Side-chain substitutions in a minibinder against a DUF2742 protein

The starting design was a 66-residue minibinder whose two strands and helix lay against a DUF2742 domain-containing protein from Actinomycetota. All structures and changes in binding were computed, not measured.

Target sequence: MSTLSWTPTAAHGFGRFAGEPGRHPVGRTKFPAQTALYTPPGWPEGVRPPHSPEWEATATNFLLDCCPAEYRGYPVLRRHPVILARFAAEHVESQVQACRDGIGGVRASLGHLVSPEALEAALAAWHEQAELLRRRRREVALVEEALRGKVFIRKM

Starting binder sequence: PPPRRIRIVISGLDDDDDLDYYSITLYPNGDGDDGDPLPNPSAEEIEELIYYVRRYIRRVRRRRRR

Modelled complex:
Amino acid sequence: MSTLSWTPTAAHGFGRFAGEPGRHPVGRTKFPAQTALYTPPGWPEGVRPPHSPEWEATATNFLLDCCPAEYRGYPVLRRHPVILARFAAEHVESQVQACRDGIGGVRASLGHLVSPEALEAALAAWHEQAELLRRRRREVALVEEALRGKVFIRKM
Amino acid sequence: PPPRRIRIVISGLDDDDDLDYYSITLYPNGDGDDGDPLPNPSAEEIEELIYYVRRYIRRVRRRRRR
Repeated sequence: MSTLSWTPTAAHGFGRFAGEPGRHPVGRTKFPAQTALYTPPGWPEGVRPPHSPEWEATATNFLLDCCPAEYRGYPVLRRHPVILARFAAEHVESQVQACRDGIGGVRASLGHLVSPEALEAALAAWHEQAELLRRRRREVALVEEALRGKVFIRKM
Repeated sequence: PPPRRIRIVISGLDDDDDLDYYSITLYPNGDGDDGDPLPNPSAEEIEELIYYVRRYIRRVRRRRRR
């Protein structure tokens, strides 16, 4: 980890000075599309690269799809995607834990009621769900970090 | 308004790690100042940040080759 101090020369706040066409500093845009094109490993496929145009709208749609449908009824979650990301992260974590508990307890709860073959199929389905949910947990975590302002830069 | 100082923390620089990217976290203050929250950076500020960080990384890598 390295810590630096930086004083930006560009205009502060998105949109305050964005309406000045042709007023880019000379030589400033050598890598203008770098952030718009880069996604870190594990980034969700349906979400535009972090900090790219309209990426927050695609992030919001992805996060809502990770949550119970009832979350769509809370306007604060759409207005503040970082809050929605925190809600989604908590929900996905609870789903991961539910899969772990189910896998650990299924023999005791169902072993006397179903054939061994059915029990094995249920365990396979739960392990598949656990893998999906761990991937989703990482996807949500990366989106939350980007919503909180983290920037990812490809190593060259 | 006075120029804002921003503290930058770069992860992935000093380690023999598996990551293909650097992570950059921005903090609103300089040393010992817990002032106002950092506003969301503009697209131009992000471009400048990336340019500044890459220049710093190149300088650090040059030193390490010796």

The binder's first strand paired with target Ser2, Leu4 and Trp6 through backbone hydrogen bonds, and its second with target Val151 and Ile153. Its helix covered side chains from both segments, while a loop held target Lys155. Each design below altered the baseline, meaning the best binder up to that point.

1. Substituting glutamate 47 to valine, leucine 49 to phenylalanine and tyrosine 56 to serine was predicted to be detrimental to binding. Leu49 and Tyr56 had rested against target Trp6 and Leu4. The new complex could not be modelled reliably, leaving the cause unresolved.

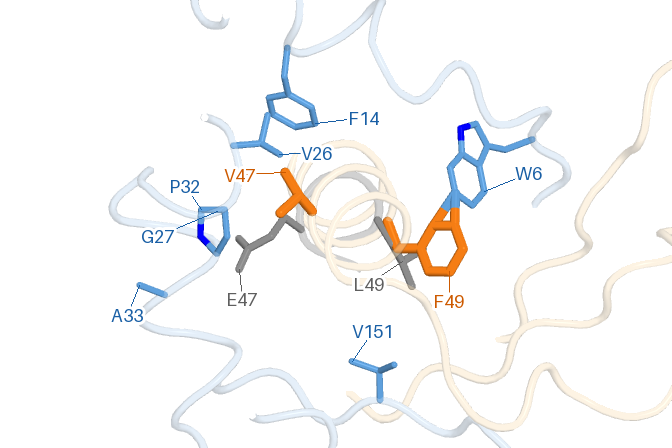
Glutamate 47 to valine and leucine 49 to phenylalanine near target Trp6 and Pro32, with old side chains gray, new ones orange and target residues blue. In every panel, a dashed line is a polar contact in that particular model; the discussion ignores those that don't recur across predictions.

2. With isoleucine 8 to alanine, leucine 13 to isoleucine, tyrosine 22 to phenylalanine and isoleucine 50 to leucine, predicted binding was weaker. Ala8 lost side-chain contact with target Leu4, Phe22 with target Ile153, and Leu50 with target Thr35 and Val151. Thinner hydrophobic contact may have been responsible, though no substitution was isolated.

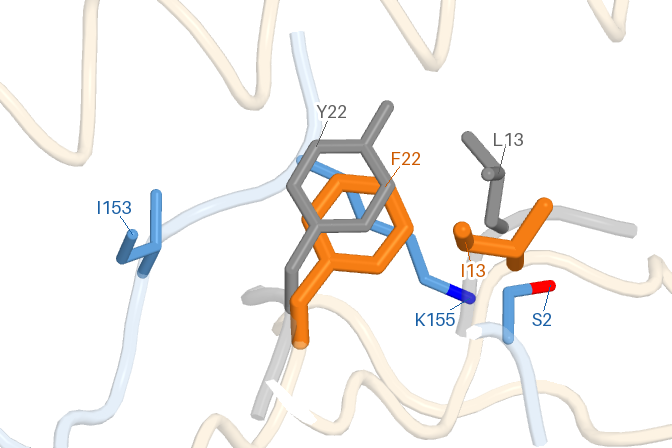
Tyrosine 22 to phenylalanine and leucine 13 to isoleucine, with target Ser2, Ile153 and Lys155.

3. Relative to the baseline, the valine 9 to isoleucine design was predicted to bind equally well. Both first-strand side chains met target Met1, so the extra carbon apparently added little.

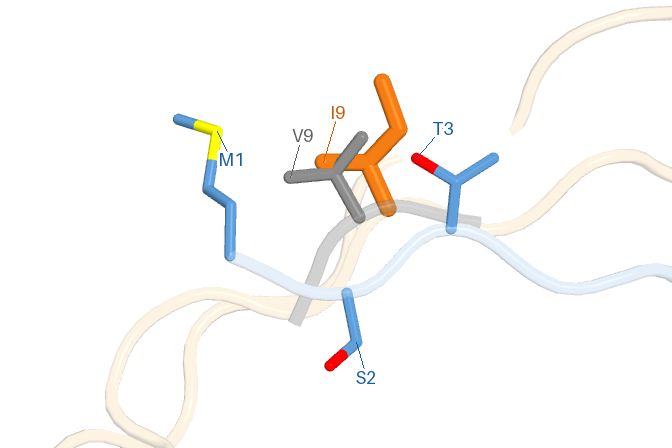
Valine 9 to isoleucine beside target Met1, Ser2 and Thr3.

4. Together, proline 3 to arginine, arginine 4 to lysine, leucine 19 to valine and alanine 43 to arginine were neutral for predicted binding. Arg3 and Arg43 gained contacts with target Thr7 and Pro53 without evident benefit. Val19 preserved the backbone hydrogen bond to target Lys155.

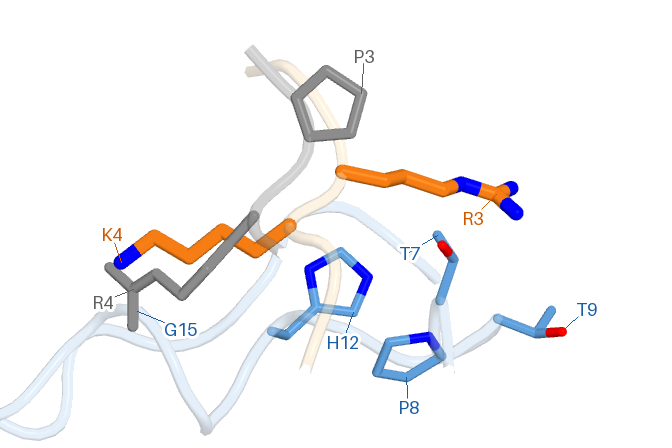
Proline 3 to arginine and arginine 4 to lysine near target Thr7 and Pro8.

5. The isoleucine 50 to threonine design was predicted to bind better and became the baseline. This helix position kept target Thr35 and Ile153 but relinquished Val151, which binder Ile46 took up, while binder Pro41 reached target His51. A smaller branched residue may have let the helix settle more favorably.

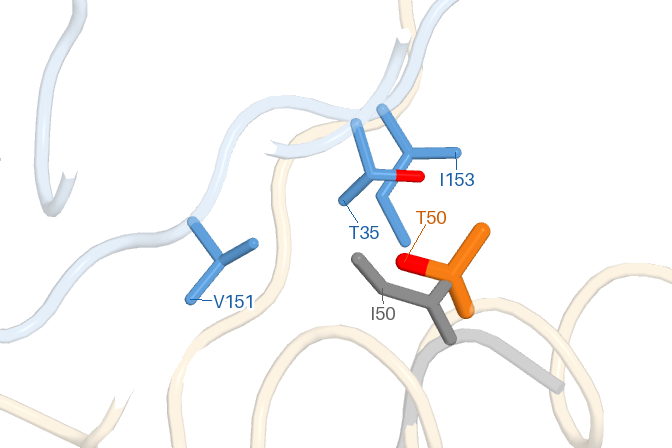
Isoleucine 50 to threonine among target Thr35, Val151 and Ile153.

6. Compared with the new baseline, leucine 49 to valine left predicted binding about the same. The shorter helix side chain lost target Val151 but retained Trp6, suggesting that the former contact was dispensable.

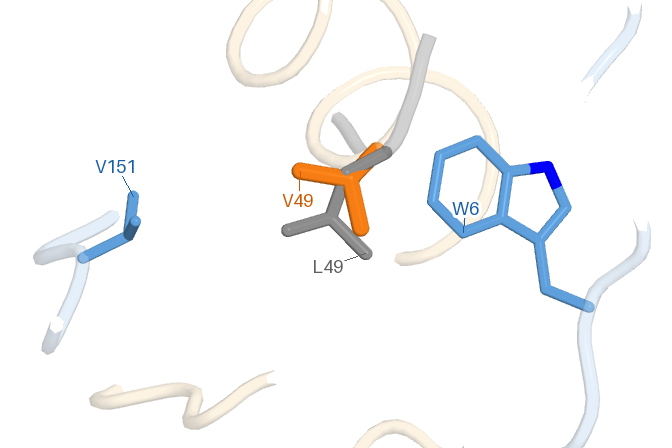
Leucine 49 to valine with target Trp6 and Val151.

7. Combining isoleucine 8 to tryptophan, isoleucine 24 to glutamate and tyrosine 52 to threonine was predicted to be highly detrimental. The original residues had covered target Leu4, Trp6, Val151 and Ile153. No dependable arrangement emerged, but added bulk, a charge among hydrophobic groups or the lost aromatic ring could each have contributed.

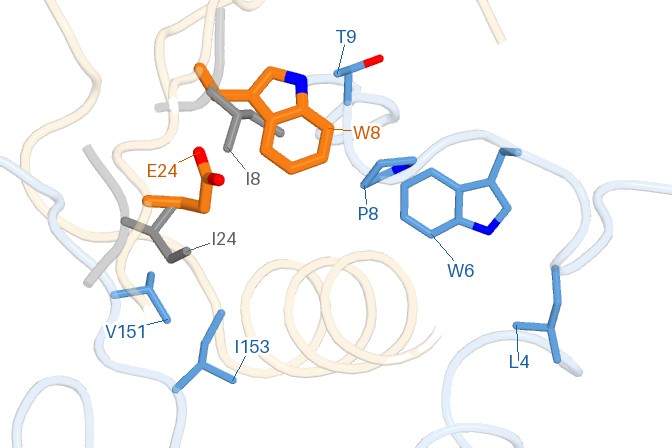
Isoleucine 8 to tryptophan and isoleucine 24 to glutamate, with target Leu4, Trp6, Val151 and Ile153.

8. The tyrosine 22 to glutamine design was predicted to bind worse. Gln22 maintained the second strand's contacts with target Ile153 and Lys155. However, despite some gains elsewhere, binder Asp17 lost its salt bridge to that lysine and Asp20 its backbone hydrogen bond. The tyrosine may have helped position this loop.

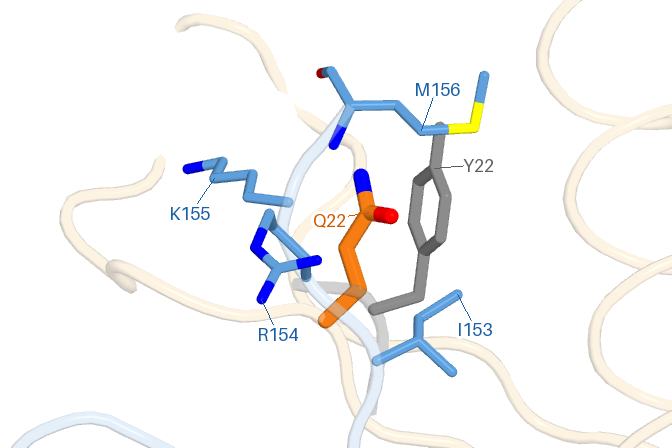
Tyrosine 22 to glutamine beside target Ile153 and Lys155.

9. Against the baseline, glutamate 44 to arginine gave similar predicted binding. Reversing this helix charge removed a salt bridge to target Arg28, which therefore seemed to contribute little.

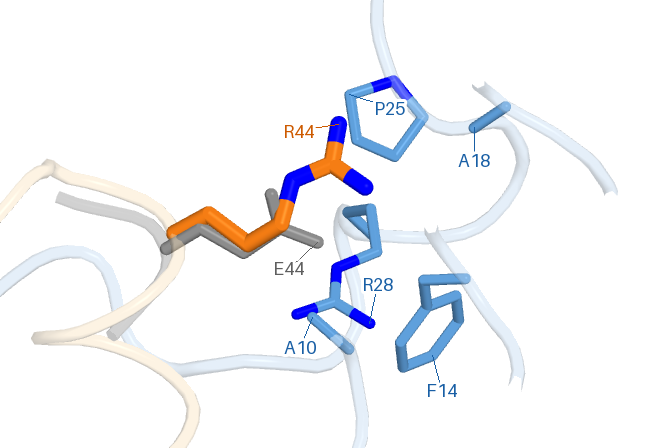
Glutamate 44 to arginine near target Phe14 and Arg28.

10. Jointly, isoleucine 8 to valine, isoleucine 24 to valine, tyrosine 52 to phenylalanine and arginine 54 to histidine were predicted to be beneficial, and all were carried forward. Both valines preserved strand pairing with less side-chain contact. On the helix, Phe52 added target Leu4 to its Trp6 contact, and His54 added target Ile153 while still hydrogen bonding to the target Arg154 backbone. The helix may have fitted better over slimmer strands, but individual contributions were not separated.

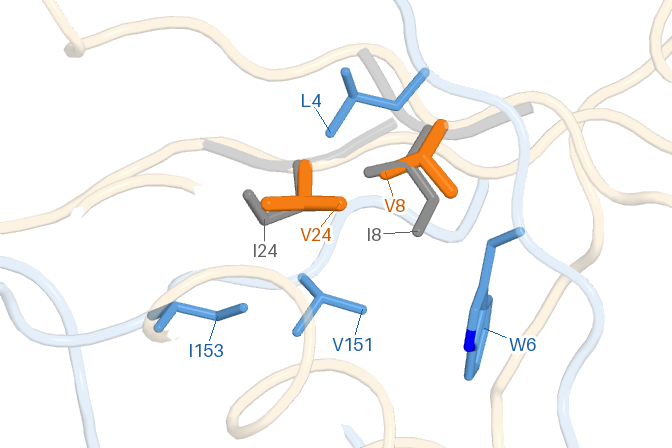
Isoleucines 8 and 24 to valine, with target Leu4, Trp6, Val151 and Ile153.

11. With leucine 38 to valine, proline 39 to threonine and glutamate 47 to alanine, the design was predicted to bind better and replaced the baseline. The two loop positions had only grazed the target, whereas Val38 now met target Phe14 and Thr39 target Arg148. Ala47 kept target Phe31 but lost Pro32. Closer loop contact and removal of a charge beside an aromatic ring were both plausible explanations.

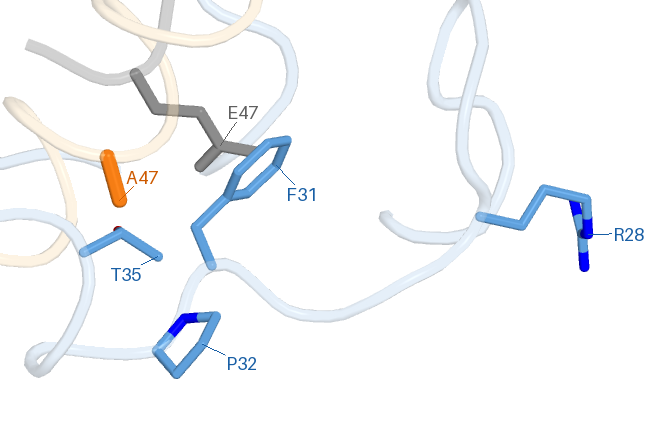
Glutamate 47 to alanine near target Phe31 and Pro32.

12. Relative to that baseline, the design with valine 9 to threonine, leucine 13 to tyrosine and histidine 54 to isoleucine was predicted to bind far worse. Thr9 loosened from target Met1, and Tyr13 remained marginal. Ile54 lost close contact with target Ile153 and Met156 and could not hydrogen bond to the target Arg154 backbone, a plausible but unisolated cause.

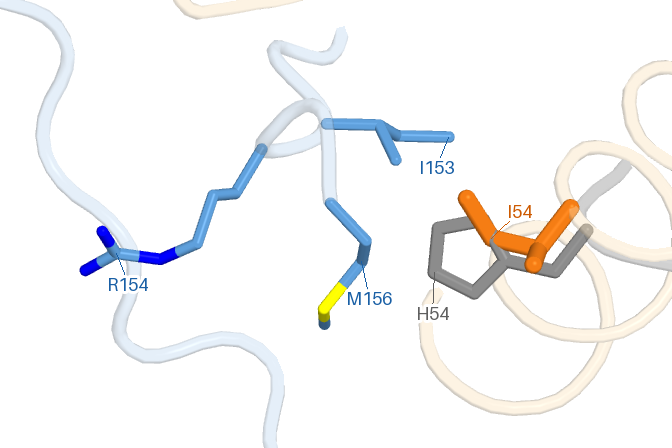
Histidine 54 to isoleucine with target Ile153, Arg154 and Met156.

13. Substituting isoleucine 6 to phenylalanine, threonine 25 to aspartate and glutamate 48 to aspartate was detrimental to predicted binding. On the strands, Phe6 retained its predecessor's contacts and Asp25 gained a salt bridge to target Lys150. On the helix, the shorter Asp48 still hydrogen bonded to target Thr9 but withdrew from Pro8 and Phe31. This design alone could not apportion the effect.

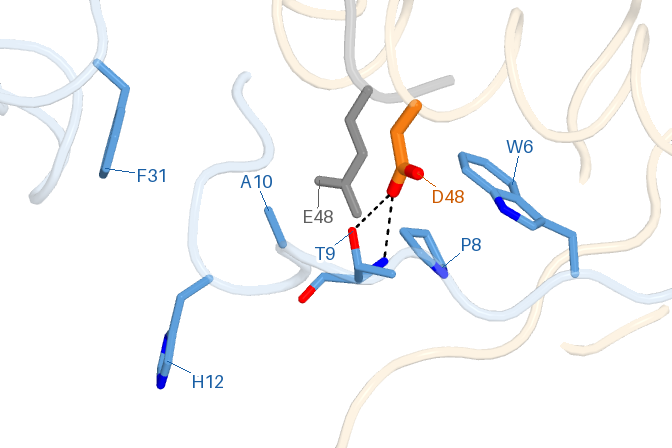
Glutamate 48 to aspartate among target Trp6, Pro8, Thr9 and Phe31.

14. The design with alanine 43 to glutamine, glutamate 48 to aspartate and arginine 63 to alanine was predicted to bind about the same. Gln43 reached target Ala36 and the His51 backbone, while Asp48 exchanged target Thr9 for His12 as its hydrogen-bond partner. Binder position 63 stayed outside the interface.

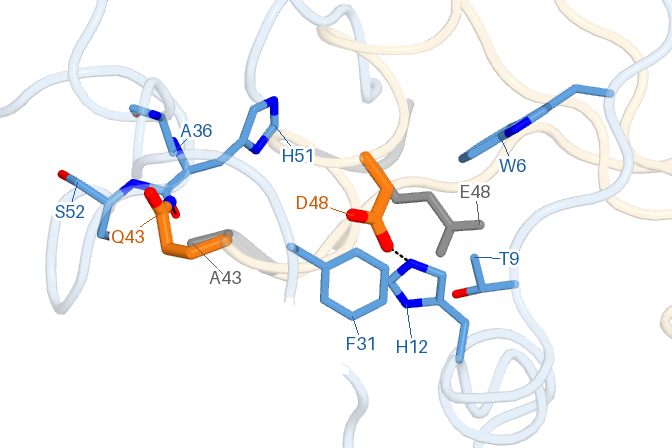
Glutamate 48 to aspartate and alanine 43 to glutamine, with target His12, Ala36 and His51.

15. Compared with the baseline, isoleucine 6 to phenylalanine, valine 9 to threonine and glutamate 48 to aspartate gave weaker predicted binding. Phe6 lost target Phe14, Thr9 kept target Met1, and Asp48 again withdrew from target Pro8 and Phe31. As in design 13, the decline accompanied both Phe6 and Asp48.

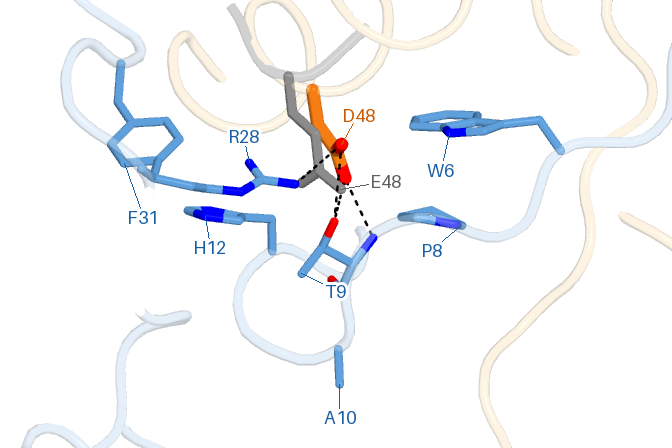
Glutamate 48 to aspartate near target Trp6, Thr9 and Phe31.

16. Alone, glutamate 48 to aspartate was neutral for predicted binding and was not retained. Asp48 kept only target Trp6, so the hydrogen bonds to target Thr9 appeared expendable. Suspicion for designs 13 and 15 therefore shifted to the bulky Phe6, although it was never tested alone.

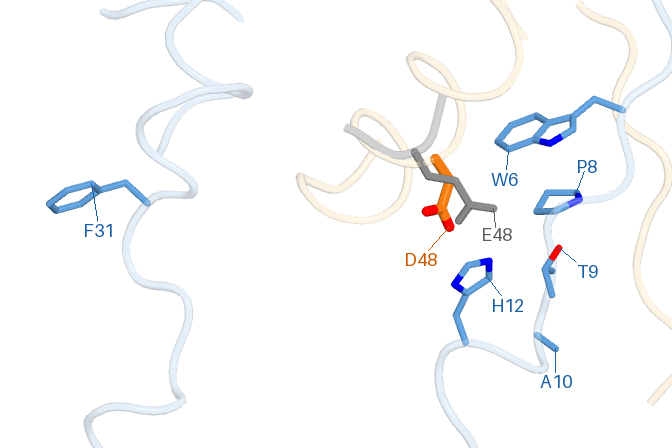
Glutamate 48 to aspartate with target Trp6, Pro8 and Thr9.

17. The aspartate 36 to glutamate design was predicted to bind much like the baseline. The longer loop side chain merely brushed target Arg16, and a hydrogen bond between binder Tyr21 and target Arg138 disappeared without apparent cost.

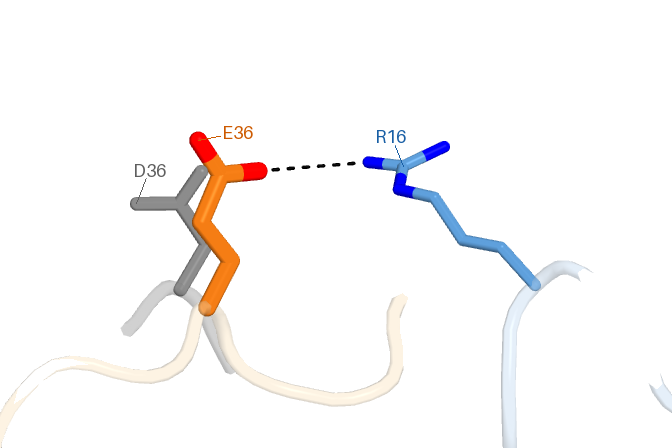
Aspartate 36 to glutamate near target Arg16.

Design 11, which also carried the substitutions of designs 5 and 10, was the best overall. Its interface was modelled with confidence, and its predicted binding far exceeded that of the starting design.

Final binder sequence: PPPRRIRVVISGLDDDDDLDYYSVTLYPNGDGDDGDPVTNPSAEEIAELTYFVHRYIRRVRRRRRR

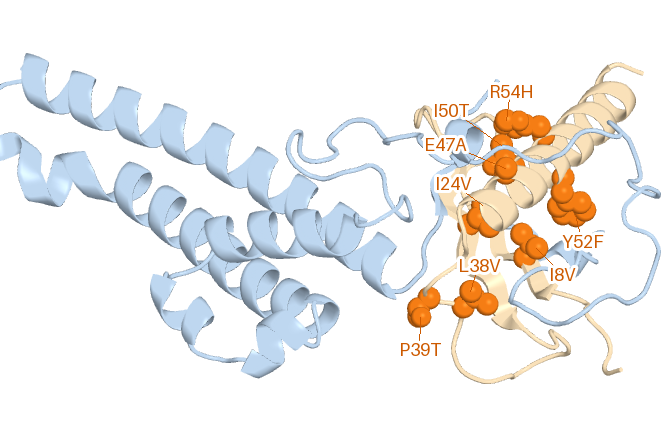
The final complex, with the target pale blue, the binder pale orange and side chains differing from the start as orange spheres.

The predictions favored a binder that paired with both target strands and covered target Leu4, Trp6, Val151 and Ile153. On the binder's strands, this meant branched aliphatic residues at positions 6, 8 and 24, and tyrosine at 22 beside the loop holding target Lys155. On its helix, it meant leucine or valine at 49, threonine at 50, an aromatic ring at 52 and a hydrogen-bond donor such as histidine at 54. Val38, Thr39 and Ala47 were favored as a group, whereas the acidic residues at binder positions 36, 44 and 48 tolerated replacement.

The clearest substitution to avoid was glutamine at binder position 22. On evidence from combined substitutions only, the predictions also disfavored large rings at 6 or 8, a charge at 24 and isoleucine at 54.